# Mutating a minibinder against a Treponema HicA family toxin

The target is a type II toxin-antitoxin system HicA family toxin from Treponema, or possibly one domain of it: MSSKEIVRILKDNGFVLIGQKGSHQKWHNAELGATTIVPCHGNNQLPIGTLYSIIRASKLEKSLFGF

The starting design is a 90-residue minibinder: EEEAEKADFADEGEMVGTLKDFLKDFASDDDSEAEVAFDYDSVRITFNPFVEAMGKKRGKRVLKRLLKSIKKDGFSKNAVKIVKKLLKEL

In silico complex, binder last:
């Protein structure tokens, strides 16, 4: 799963971009009170540990990401 | 038990790599105070789910490995400070 796919899911589920530095984007959902950091390194597939950290910090159901 | 944890989370080496990758893009020595705070918060947000799932012992080991690796690879003083702060707060 790439960073582009993750960002699309975050957008579709109420997240807005609140900050960015370099290739890292900070996404926030005020309804959930959640913030997650997405590393945007082109189209490269994210390691599973990175993906898990993003998903858990988002407070979204992991099924939305295909888990 | 540890096998189930690996299935849900990166092993310690994968988390070290994840955090190191985040640090590559920020925490330069010349960054403003606001940018350094953004960097710290970003790494903390990325790391906290690992500690919540795997416990403080594994979290400390990950941060110690990360600190050693970034010092060896010549990362910025701010990157080193960020990792030291996380380790101290854990």
């Amino acid at each position: 799963m790439s960073s582009k796919e993750i960002v699309r899911i975050l957008k579709d589920n109420g997240f807005v971009l609140i900050g960015q530095k370099g290739s890292h984007q900070k996404w926030h959902n005020a309804e959930l009170g959640a913030t997650t950091i997405v590393p945007c390194h082109g189209n490269n597939q994210l390691p599973i540990g990175t993906l898990y950290s993003i998903i858990r910090a988002s407070k979204l159901e992991k099924s939305l990401f295909g888990f | 038990e540890e096998e189930a944890e690996k299935a849900d989370f990166a092993d310690e080496g994968e988390m070290v790599g994840t955090l190191k990758d985040f640090l590559k893009d920020f925490a330069s020595d010349d960054d403003s105070e606001a940018e350094v705070a953004f960097d710290y918060d970003s790494v903390r947000i990325t790391f906290n789910p690992f500690v919540e799932a795997m416990g403080k012992k594994r979290g400390k080991r990950v941060l110690k490995r990360l600190l050693k690796s970034i010092k060896k690879d010549g990362f910025s003083k701010n990157a080193v400070k960020i990792v030291k702060k996380l380790l101290k707060e854990l």

Every structure and outcome in this ranked series of variants is computed, and none has been confirmed by experiment.

The site spans the target's strands, which carry K21, H24, K26 and I37, and a helical surface that includes Y52 and R56. The binder's first helix lies against Y52, while its second and third reach across the strands. Each round mutates the best design so far, called the baseline.

## Round 1: F26M

F26, in the binder's second helix, rests against the target's K21 and H24. Per the model, binding moves upward with methionine here, and F26M joins the baseline. M26 keeps the H24 contact, and its flexible chain may fit more easily than a rigid ring.

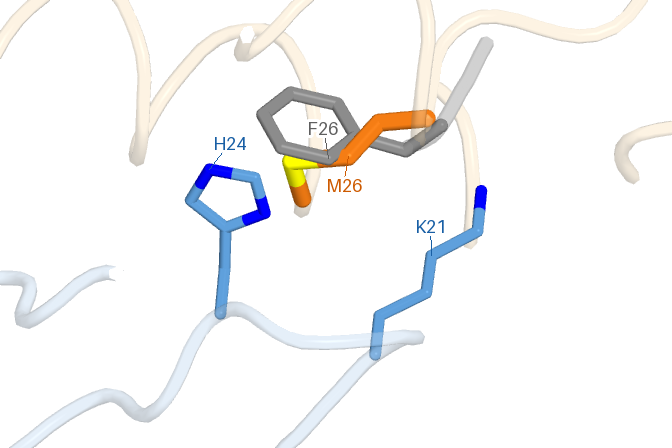
F26M beside target K21 and H24, with the old side chain in gray, the new one in orange and target residues in blue. Throughout, dashed lines are the polar contacts of just the one model drawn; the discussion ignores those that don't recur across predictions.

## Round 2: D25Q

The neighboring binder residue, D25, lies against the target's H24. Our model suggests that glutamine severely hinders recognition, so the baseline stands. The variant cannot be placed reliably on the target, leaving no contacts to interpret. The added length or the lost charge could be responsible.

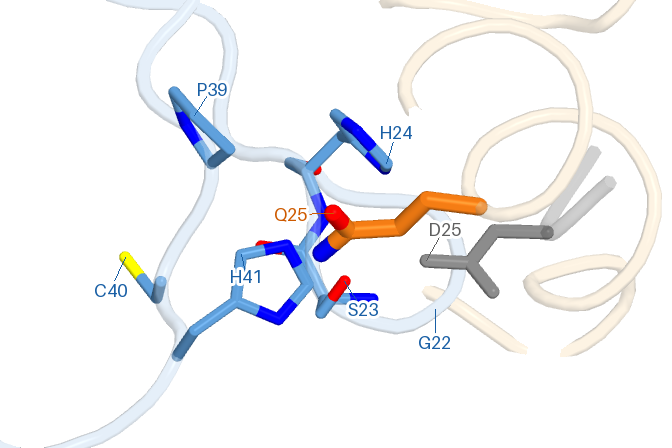
D25Q overlaid on the earlier design's pose, with target G22, S23, H24, P39, C40 and H41.

## Round 3: F9N

In the binder's first helix, F9 covers the target's G49, Y52 and R56. There is reason to expect that asparagine makes binding neither stronger nor weaker, and F9 stays. N9 has no lasting contact with the target, which suggests that the ring contributes less than its position implies.

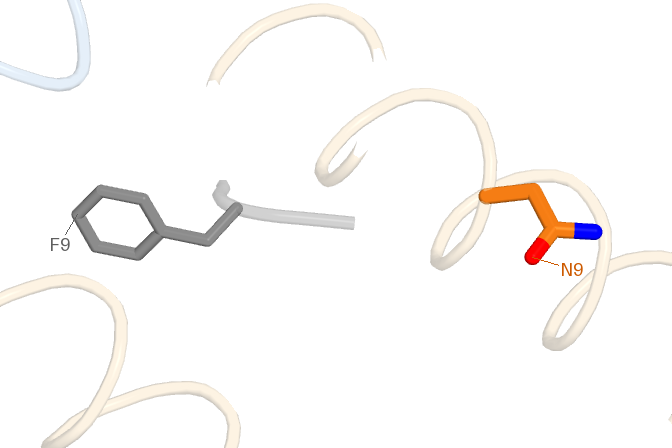
F9N, with the old binder overlaid on the new pose and no target residue near enough to draw.

## Round 4: S42N

S42, in the binder's third helix, sits against the target's I37. With asparagine, the design is predicted to bind far more weakly, and the mutation is dropped. No dependable bound arrangement emerges. Plausibly, a larger polar group has no room beside the hydrophobic isoleucine.

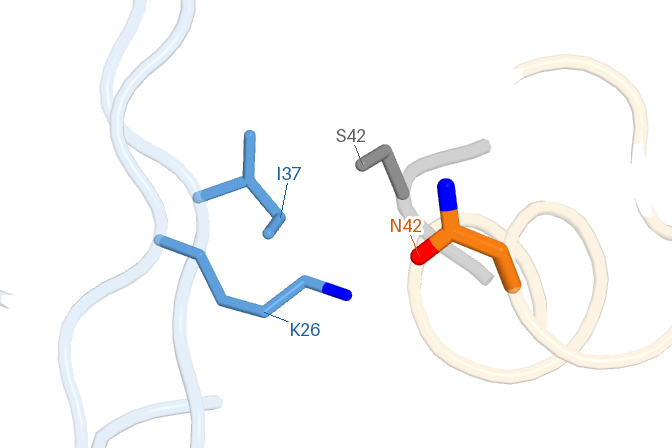
S42N overlaid on the earlier design's pose, with target K26 and I37.

## Round 5: D8A and F22M

D8, in the binder's first helix, touches the target's Y52, while F22, in the second, meets H24, I37 and P39. The double variant's modelled grip is much tighter than before, and both mutations carry forward.

A8 now touches the target's I48 as well as Y52, and M22 keeps H24 and I37. Elsewhere, binder E5 meets Y52, and binder E14 and D21 form hydrogen bonds to the T50 backbone and H24, respectively. Binder D25 and F38 lose some packing. Alanine may suit its hydrophobic neighbors, and methionine may let the helix settle, but neither mutation can be credited alone.

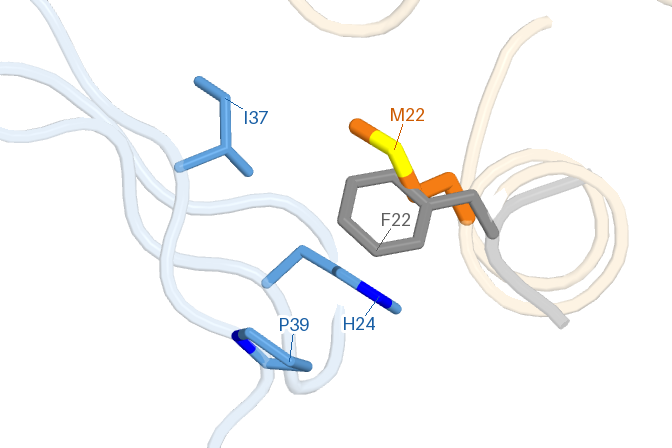
F22M with target H24, I37 and P39.

## Round 6: E1S

E1, at the binder's N-terminus, only grazes the target's K62. The prediction for serine is a much tighter binder, so E1S enters the baseline. S1 is just as marginal a contact, and binder D39 gains packing against target K21. These small changes do not explain so large a gain.

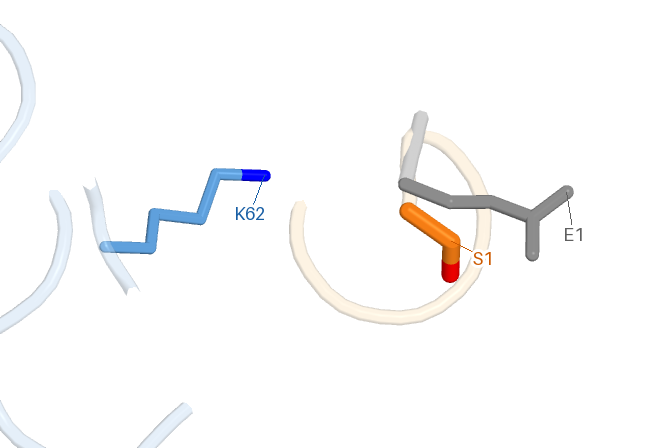
E1S near target K62.

## Round 7: D39I

D39, in the binder's third helix, lies against the target's K21 and forms a salt bridge with it. Computed binding rises with isoleucine, and D39I is kept.

I39 still touches K21. Binder D25 gains packing against target S23 and H24 and a hydrogen bond to the H24 backbone, while binder E14, D21 and F38 lose hydrogen bonds. Lysine has a long hydrocarbon stem, and covering it may be worth more here than pairing with its charge.

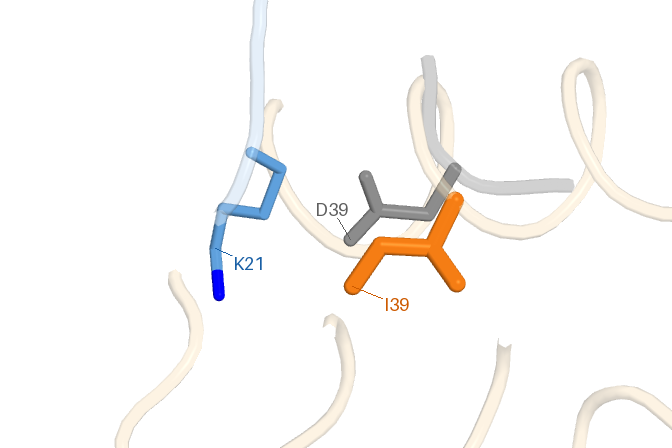
D39I against target K21.

## Round 8: Y40K

Y40, next along the binder helix, has no consistent contact with the target. The model suggests that lysine does not affect recognition, so the baseline is unchanged. K40 also stays clear of the target, which probably explains the tolerance.

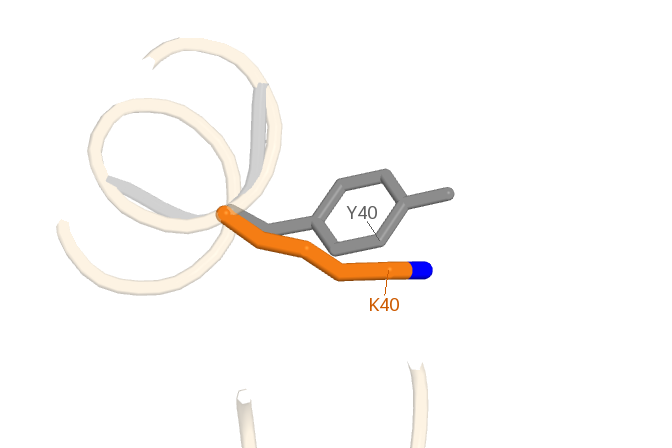
Y40K, with no target residue close enough to show.

## Round 9: F38W

Binder F38, in the same helix, lies across the target's G19, Q20, K21 and K26. Tryptophan is expected to leave binding about as strong, and it is not adopted. W38 covers the same residues, and both its backbone and binder S42 form hydrogen bonds to K26. Phenylalanine may already supply the coverage that matters.

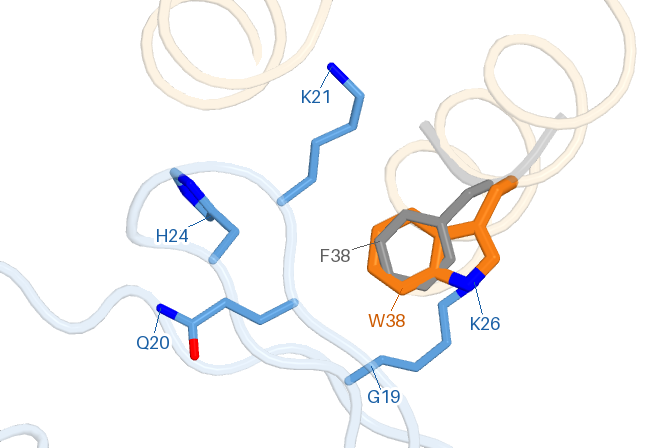
F38W with target G19, Q20, K21, H24 and K26.

## Round 10: E35R

E35, earlier in the binder's third helix, leans on the target's K21. The arginine variant is predicted to bind more weakly than the baseline and is set aside.

R35 only brushes K21 and G22. Binder D25 loses contacts with target S23 and H24, although binder E14 gains a hydrogen bond to the I48 backbone. Replacing an acid with a larger, positive side chain beside lysine may unsettle this stretch of the interface.

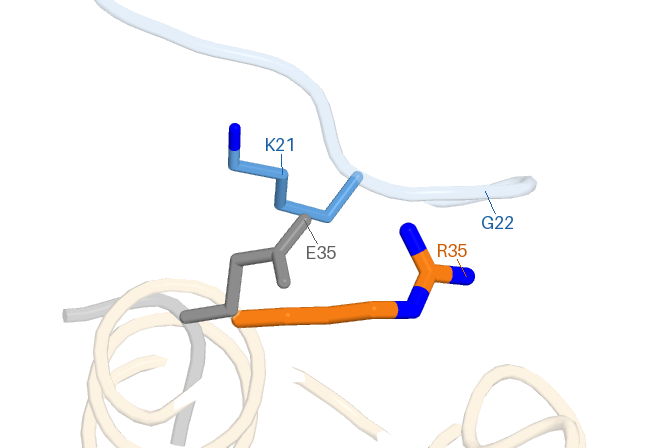
E35R near target K21 and G22.

## Round 11: F38Y

Tyrosine adds a hydroxyl to binder F38, the ring over target G19, Q20, K21 and K26. The modelled grip is no tighter or looser, so F38 remains. Y38 trades packing on Q20 for a hydrogen bond to its backbone, and binder D21 bonds to target H24. The patch seems to accept these aromatic rings about equally.

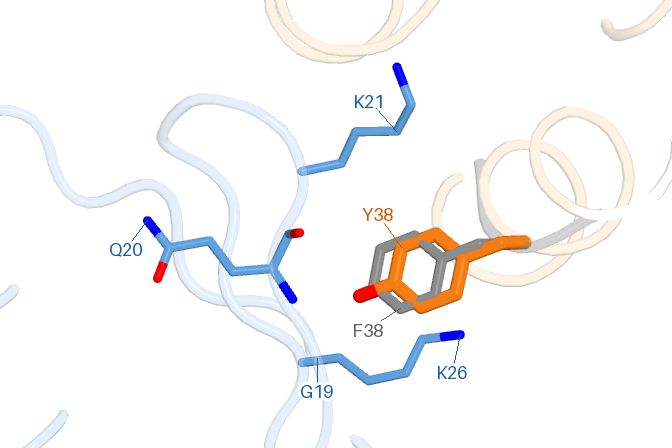
F38Y with target G19, Q20, K21 and K26.

## Round 12: P49Q

P49, farther along the binder's third helix, touches the target's S53 and R56. The prediction puts glutamine on par with the baseline, which keeps proline. Q49 also reaches target A57, and D21 again bonds to H24. However, binder I45 loses target I37, and binder T46 loses its backbone hydrogen bond to S53. The gains and losses may cancel.

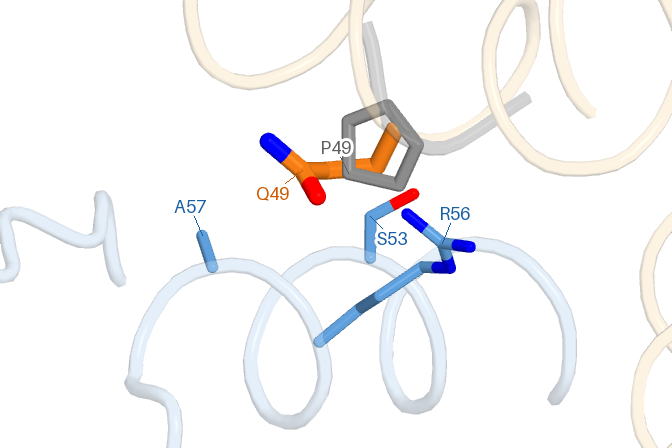
P49Q with target S53, R56 and A57.

## Round 13: E5Q

E5, in the binder's first helix, contacts the target's Y52 and makes a salt bridge with R56. Per the model, glutamine moves binding neither up nor down, so E5 stays. Q5 touches both residues and hydrogen-bonds to R56, suggesting that a neutral polar partner is enough.

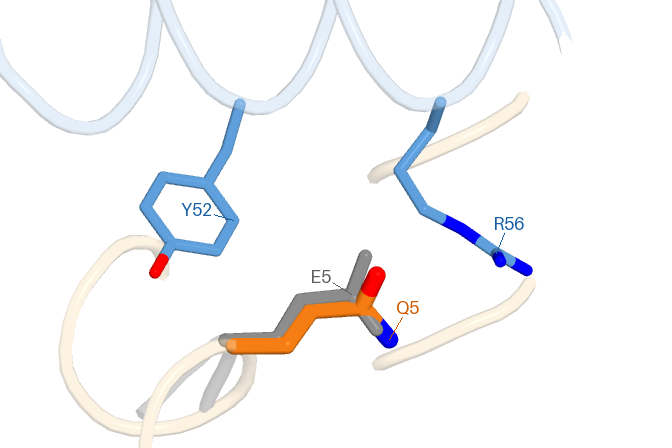
E5Q with target Y52 and R56.

## Round 14: D21E

D21, in the binder's second helix, scarcely reaches the target's H24. Our model suggests that glutamate leaves recognition much the same, and it is not carried forward. The longer E21 hydrogen-bonds to target H24 and H41 and rests against H41. The cost of ordering a flexible chain and shedding its water may offset those bonds.

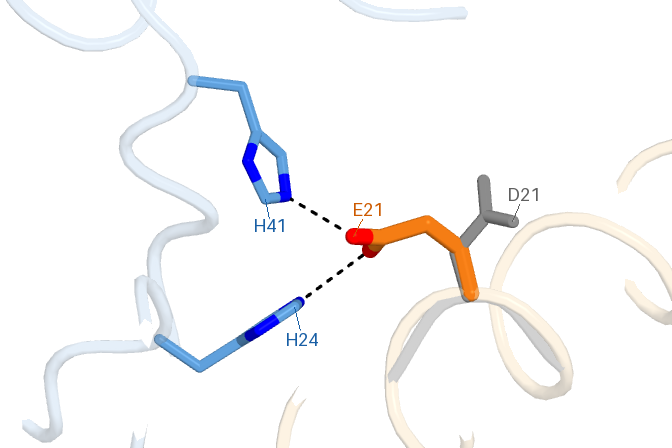
D21E with target H24 and H41.

## Round 15: D25E

Binder D25 now nestles among the target's G22, S23, H24 and H41, hydrogen-bonding to the S23 and H24 backbone and the H24 side chain. There is reason to expect weaker binding with glutamate, so D25 is retained.

E25 still bonds to S23 and H24 but loses the packing and backbone bonds, and binder M22 loses target I37. Glutamate preserves the charge, so length is the likely problem, as it may have been for glutamine.

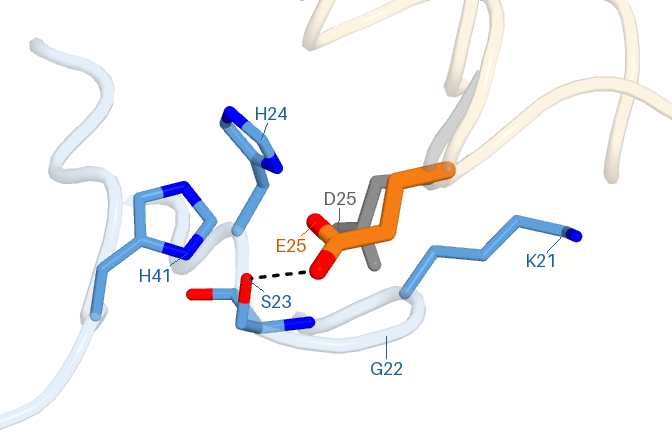
D25E with target K21, G22, S23, H24 and H41.

## Round 16: E35Y

Tyrosine replaces binder E35, which sits against target K21. This variant is computed to bind far more weakly and is discarded. Y35 still touches K21, but binder M26 loses its backbone hydrogen bond to that lysine, and D25 loses its packing and backbone bond with target H24. As with arginine, added bulk or lost negative charge may disturb the neighboring contacts.

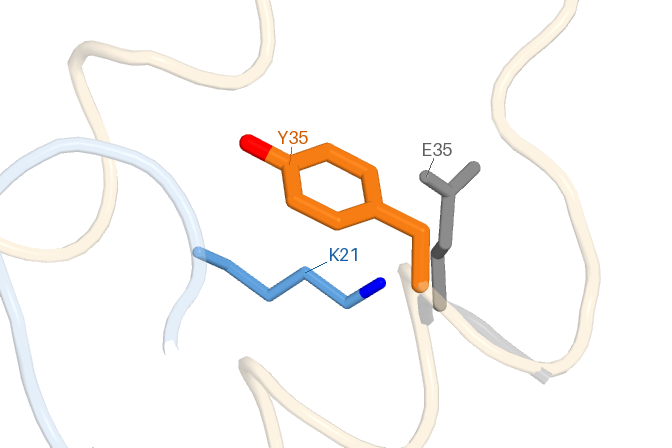
E35Y against target K21.

## Round 17: M22Q

M22, in the binder's second helix, spans the target's H24 and I37. With glutamine, the predicted grip is about the same, and methionine stays. Q22 keeps only H24, while binder F9 and I45 pick up target S53 and T36, respectively. Those shifts may compensate for losing I37.

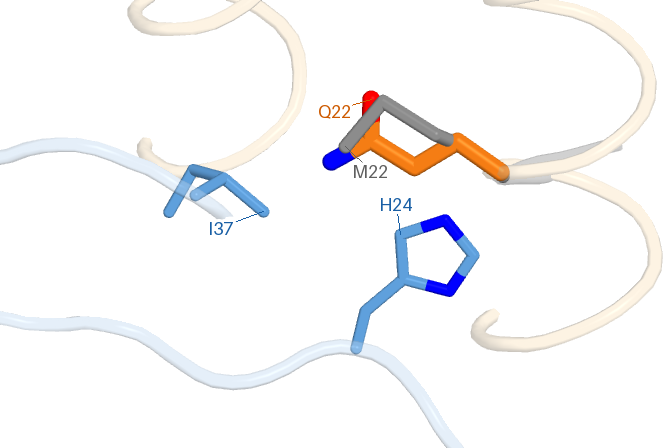
M22Q with target H24 and I37.

## The final design: E1S, D8A, F22M, F26M and D39I

The best design of the series has a confidently modelled interface and is predicted to bind far better than the start: SEEAEKAAFADEGEMVGTLKDMLKDMASDDDSEAEVAFIYDSVRITFNPFVEAMGKKRGKRVLKRLLKSIKKDGFSKNAVKIVKKLLKEL

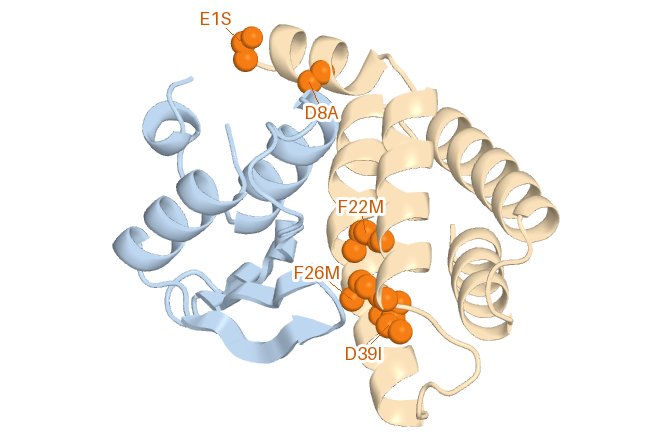
The final complex, with the target in pale blue, the binder in pale orange and side chains that differ from the start as orange spheres.

## What this target wants from a binder

The predictions favor a close fit around the target's K21 to H24 stretch and I37. On the binder, that means a short aspartate at 25 to reach the target backbone, a small serine at 42 against I37, and glutamate at 35 beside K21. Nonaromatic, hydrophobic side chains suit the surroundings, with methionine at 26 and isoleucine at 39. Alanine at 8 and methionine at 22 are favored as a pair, and serine at 1 is favored without a clear structural reason.

Other positions look permissive. Phenylalanine, tyrosine and tryptophan all serve at 38, and the substitutions tried at 5, 9, 21, 40 and 49 change little, as does glutamine at 22. Binder D31, D41 and E52 form salt bridges with target K21, K26 and R56, respectively, but their importance is untested.

The predictions argue against lengthening residue 25, enlarging residue 42, or replacing the acid at 35 with a bulky neutral or positive side chain. They also show that extra hydrogen bonds need not improve computed binding.